Refining a nanobody against a Thermobacillus ADP-ribose pyrophosphatase

The starting design is a nanobody of 115 residues, modelled against ADP-ribose pyrophosphatase from Thermobacillus, where it sits across a helix, a strand and the neighbouring loops. All structures and binding outcomes here come from computation, not experiment.

Target sequence: MNPYPDYRIAVEAIIVHEGKVLLAKRADNGAWYVPAGKAKYEETPKEAVIREVREETNLEVDSIEELHVRAFKGRKASGDFYSVMFTYLVRPGNGDIRSFRLNDEHTEYAWAGRQELGDSRYDSLLPEVRRIVANVLSSRW

Starting nanobody: QVQLVESGGALVQPGGSLRLSCAASGFTLSDVFLRWYRQAPGKEREWVAGMDLGYSSASYEDSVKGRFTISRDDARNTVYLQMNSLKPEDTAVYYCNVLDKKSYWGQGTQVTVSS

Structure prediction before any mutation:
Amino acid sequence: MNPYPDYRIAVEAIIVHEGKVLLAKRADNGAWYVPAGKAKYEETPKEAVIREVREETNLEVDSIEELHVRAFKGRKASGDFYSVMFTYLVRPGNGDIRSFRLNDEHTEYAWAGRQELGDSRYDSLLPEVRRIVANVLSSRW
Amino acid sequence: QVQLVESGGALVQPGGSLRLSCAASGFTLSDVFLRWYRQAPGKEREWVAGMDLGYSSASYEDSVKGRFTISRDDARNTVYLQMNSLKPEDTAVYYCNVLDKKSYWGQGTQVTVSS
């Protein structure tokens, strides 16, 4: 038995603009998330998150900082999978978000402040993501 | 303070080559992400290529993949963009950018591909 499972590299972006964080509702399961995706073979985690932000939101990254790294085990119909998730704090370029355009992986978005984060609409947000977002919203990043 | 100075922009015929330089001062290029952007007249600035300098890992926009290559010279604190098989649509002002907790921009260098 191989004691060393393969881990996929996953990334997620806490995108901050004017004291709010971007949340988006996934088309595939209706749950709220922050923009996220997987690294490709030729990518570092930073490369992956910059690409995922561009692809999912049409925003260019103007500030990037690693906030957190965690490993988790997930389950789907094809069996268990393992991931290392890199969470980045990101600020969009050009000083505004007028170029923002959500891609078709998502059906809805919101720029949420600390009080909005408590709305029951966002109950599907994973507890660990909610905690990270809450910390960002109470800090001066 | 970080300063970035691009150089090497020129007029070149289609099919030609150029090498752009981005020289940094005020810090050492190491654990930062270096990017090349370009902006054609009347268009928004667009990402062209980038390198995670901490790992010497480069990525490229599809239209330039195979034609453009990022390289680095640590002794000169400089990153290069080698541009081969140039096309008229590559005509733009090219900007060097360093991404860290904030981003820094150079002043740009003009590349014109025309017969």

Residues are numbered sequentially along each chain, without an antibody numbering scheme. In the nanobody's CDR1, F33 rests on K46, E47 and I50 of the target helix, and R35 hydrogen-bonds to the backbone of target V61. From the framework, Y37 hydrogen-bonds to target E60 and W47 lies against target R54. In CDR2, D52 and Y55 meet target T44, while S57 hydrogen-bonds to target E47. CDR3 follows the target strand from D62 to I64, making hydrogen bonds through D100, K101 and S103, with L99 tucked between that strand and the helix.

Each round makes a mutation in the incumbent, the best design so far, and compares the two. Mutations always refer to the binder.

Once S57->V is made in the first round, the predicted interaction with the target is undermined. The serine in CDR2 donates a hydrogen bond to target E47, which valine cannot do, and the variant has no reliable modelled pose. The hydroxyl seems to matter in this design.

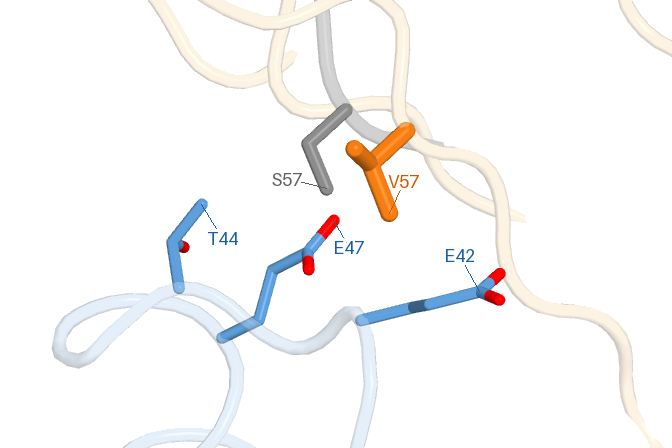
S57->V near target E42, T44 and E47, with the old side chain in gray, the new one in orange and target residues in blue. The close-ups each come from a single predicted structure, whose polar contacts are dashed; the text goes by what most predictions agree on, which may be fewer bonds.

The D100->E variant is predicted to be a weaker binder than the incumbent, and it cannot be placed with confidence. D100, in CDR3, bonds to target I64 backbone to backbone. Glutamate keeps both that backbone and the charge, so the contacts do not explain the loss.

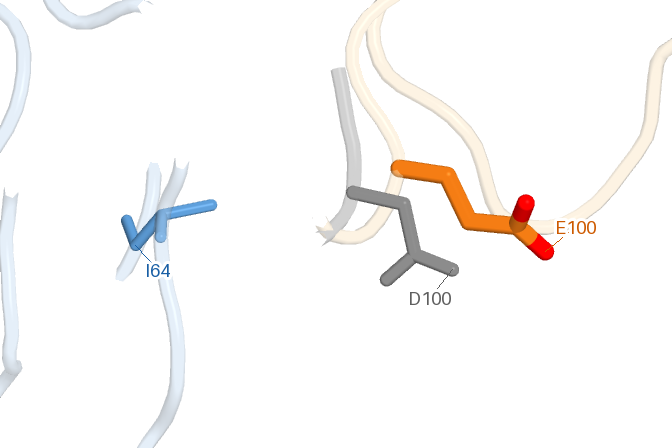
D100->E beside target I64.

For S59->Y, the computed call is worse. S59 in CDR2 only grazes target E47, and with tyrosine there the binding mode becomes uncertain. Little contact is being given up, so the difficulty may lie in fitting a broad, rigid ring against the helix.

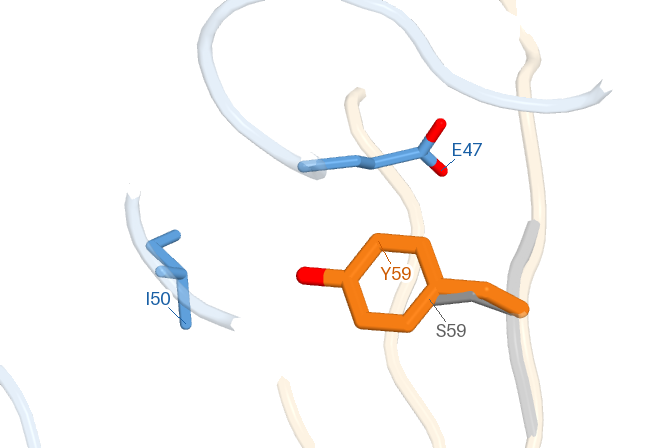
S59->Y laid onto the earlier design's pose, with target E47 and I50.

The modelled outcome of L99->M is a destabilized complex. The CDR3 leucine nestles against target I50 and the stretch from V61 to I64, whereas the methionine variant finds no convincing pose. Both side chains are hydrophobic, which suggests that leucine's compact, branched shape counts as well.

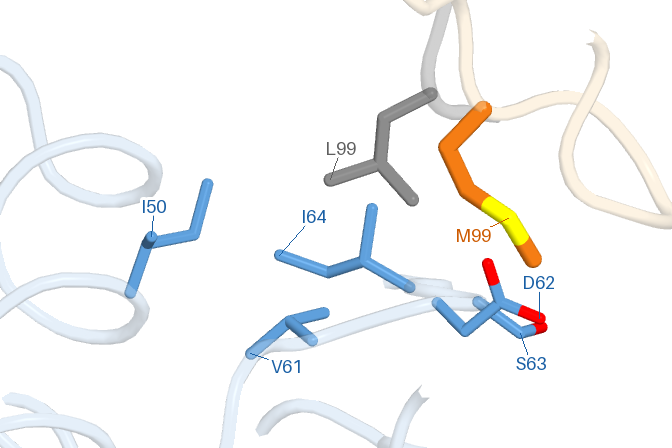
L99->M laid onto the earlier design's pose, with target I50, V61, D62, S63 and I64.

Once F33->H is made, the interaction is expected to weaken. In CDR1, phenylalanine covers target I50 and parts of K46 and E47; with histidine, the binder's placement is unresolved. A more polar ring is plausibly a poor partner for I50 and the hydrocarbon stems of its charged neighbours.

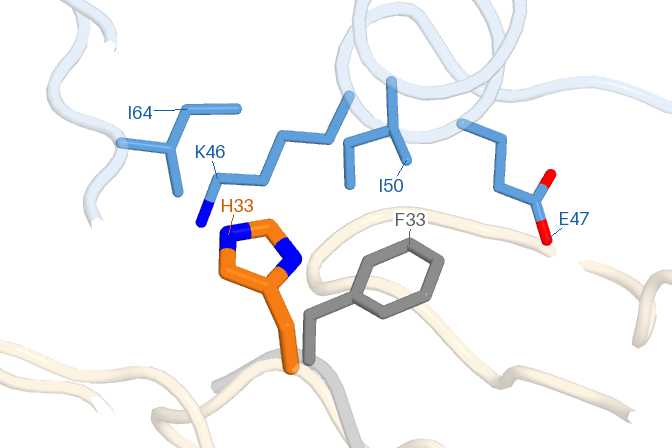
F33->H laid onto the earlier design's pose, with target K46, E47, I50 and I64.

The Y55->L variant comes out as a weaker predicted binder than the incumbent. The CDR2 tyrosine leans on target T44, and leucine leaves no dependable pose. A flat aromatic face may cover this loop better than a shorter aliphatic side chain.

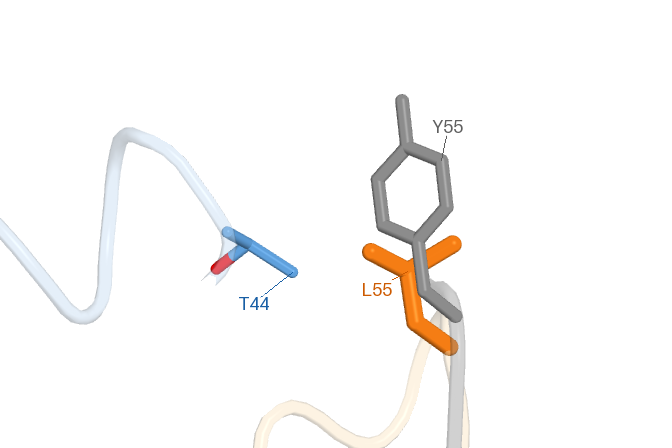
Y55->L beside target T44.

The predicted call on S57->A is worse. Alanine removes the hydroxyl that bonds to target E47, and again no trustworthy pose emerges. Since alanine adds no bulk, this points to the missing hydrogen bond, more than crowding, as the problem for both replacements of S57 in the starting design.

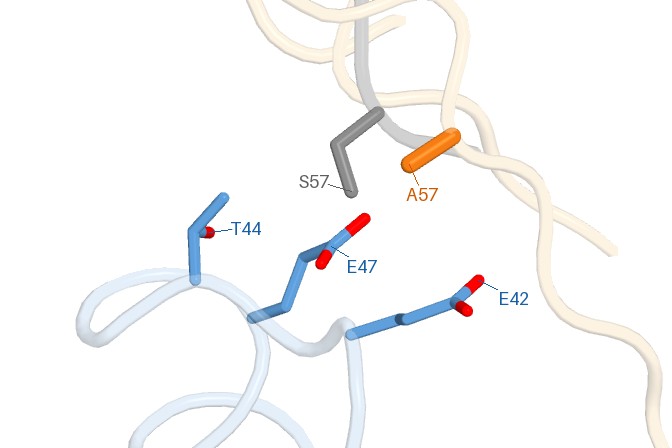
S57->A near target E42, T44 and E47.

The computed outcome of G50->Y is a less stable complex. This CDR2 glycine has no lasting contact with the target, and the tyrosine variant does not settle into a clear pose. A large ring may have no room here, or the backbone may need glycine's flexibility. The starting design remains the incumbent.

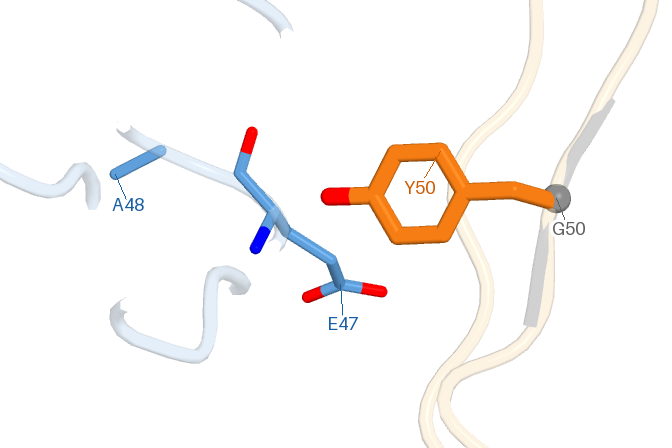
G50->Y laid onto the earlier design's pose, with target E47 and A48.

Once Y55->W is made, the predicted interaction stays about as it is in the incumbent. Tryptophan rests on target T44 just as tyrosine does. Set beside the leucine result, this suggests that an aromatic ring suits the position, although a larger one brings no clear gain. Tyrosine stays.

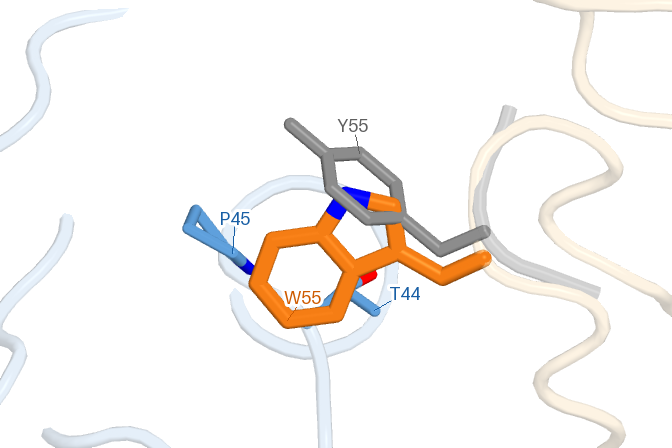
Y55->W with target T44 and P45.

The S59->R variant is much like the incumbent in predicted binding. Where serine only brushes target E47, arginine lies along it, forms a salt bridge with it and hydrogen-bonds to the backbone of target E42. Unlike tyrosine, a flexible, positive side chain seems to be accommodated on this acidic patch. However, binder Y37 loses its packing against target E60, and exposed salt bridges often gain little because they compete with water. Either could offset the new contacts, and the mutation is not kept.

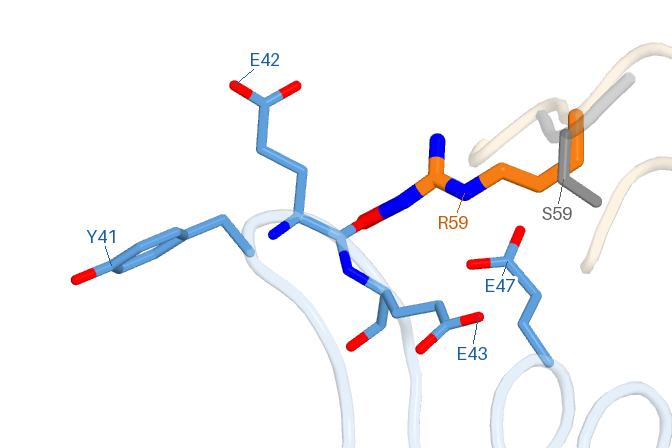
S59->R with target Y41, E42, E43 and E47.

For F33->I, the computed call is better. Isoleucine touches target K46, E47 and I50 only lightly, where phenylalanine presses on them, and the interface rearranges. In CDR2, D52 gains a backbone hydrogen bond to target E47, despite bringing like charges close, and Y55 now packs against target E42. In CDR3, L99 loses contact with target V61, and D100 loses its backbone bond to target I64. One reading is that a smaller side chain lets CDR2 settle closer, provided that it stays hydrophobic, as histidine does not. This variant becomes the incumbent.

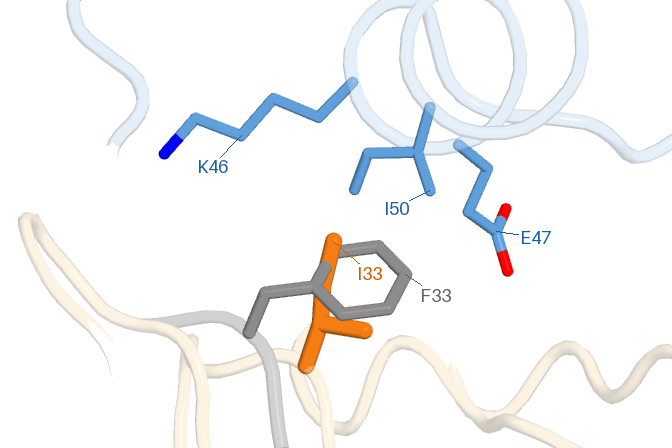
F33->I with target K46, E47 and I50.

The modelled outcome of S57->V, now made on top of F33->I, is a more stable complex. Valine gives up the hydrogen bond to target E47 and only skims E42 and E47, so its own contacts hardly explain the gain. Yet this same mutation is unfavorable in the starting design, and the two backgrounds differ only at position 33. Perhaps the new bond between binder D52 and target E47 makes the serine dispensable. A mutation can thus be worth retesting after the interface shifts. The incumbent now carries F33->I/S57->V.

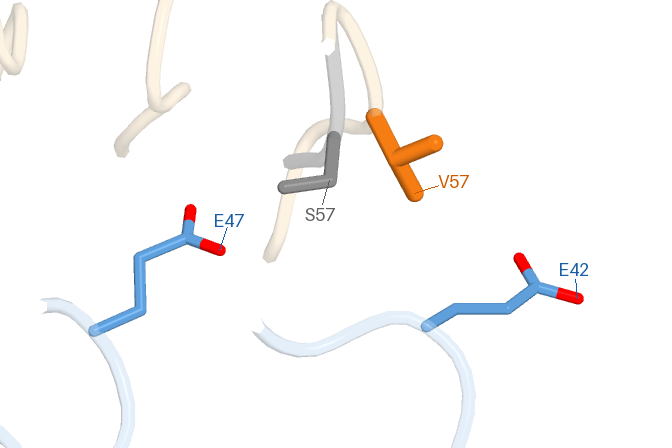
S57->V in the design carrying I33, with target E42 and E47.

Once S56->G is made, the predicted interaction is strengthened. Neither serine nor glycine at this CDR2 position keeps steady contact with the target, but both neighbours gain: Y55 forms a hydrogen bond to target E42, and V57 packs against that same residue. Glycine allows backbone angles that other residues find costly, and so may help the loop turn toward E42. The incumbent becomes F33->I/S56->G/S57->V.

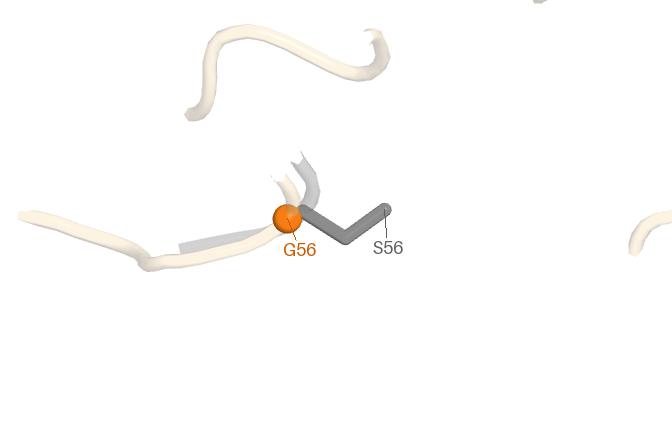
S56->G, with no target residue close enough to be drawn.

The S103->R variant is predicted to be a far weaker binder than the incumbent. S103 in CDR3 fits snugly against target D62, with both a backbone-to-backbone and a side-chain hydrogen bond. Arginine might seem a natural partner for aspartate, but the variant has no credible pose. Its length probably cannot be accommodated where the two backbones run so close.

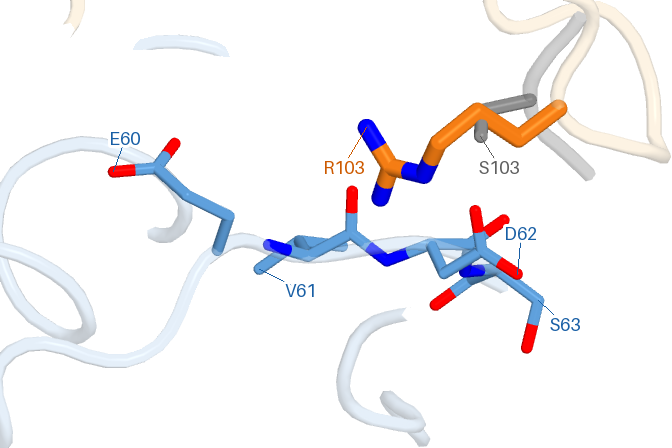
S103->R laid onto the earlier design's pose, with target E60, V61, D62 and S63.

The computed call on L99->N is far worse. In the incumbent, this CDR3 leucine packs against target I50 and I64, and with asparagine no firm placement is found. Asparagine is branched and similar in size, but its polar amide would face hydrocarbon. Together with the methionine result, this suggests that the site needs both leucine's shape and its hydrophobicity.

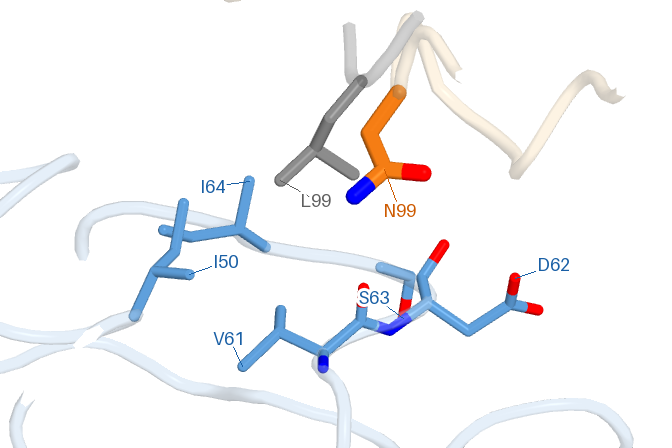
L99->N laid onto the earlier design's pose, with target I50, V61, D62, S63 and I64.

The best design overall is F33->I/S56->G/S57->V. Its modelled interface is confident, and it is predicted to bind far better than the starting design.

Final nanobody: QVQLVESGGALVQPGGSLRLSCAASGFTLSDVILRWYRQAPGKEREWVAGMDLGYGVASYEDSVKGRFTISRDDARNTVYLQMNSLKPEDTAVYYCNVLDKKSYWGQGTQVTVSS

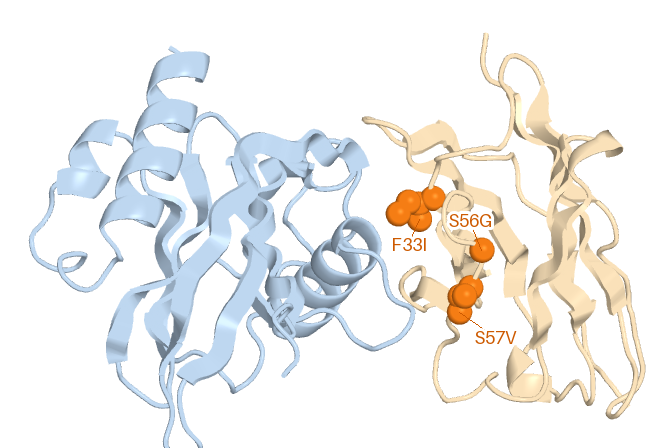
The whole final complex, with the target in pale blue, the binder in pale orange and the side chains that differ from the start as orange spheres.

The predictions favor a binder that grips the target's helix and strand together. Leucine at binder position 99 covers target I50 and I64, a small polar serine at 103 bonds to target D62, and the backbone of binder K101 pairs with target I64. Binder R35, Y37, W47 and E44 add contacts to target V61, E60, R54 and R101, respectively, although no round tests them.

Toward the loop bearing target E42 and T44, the predictions favor a modest hydrophobic side chain at binder position 33, against target K46, and a CDR2 that lies close. That CDR2 keeps D52 bonded to target T44 and E47, an aromatic ring at 55, glycine at 56 and valine at 57, with the valine favored only once I33 is present. They disfavor histidine at 33, tyrosine at 50 or 59, leucine at 55, methionine or asparagine at 99, glutamate at 100 and arginine at 103. On this acidic surface, a close fit appears to count for more than added positive charge.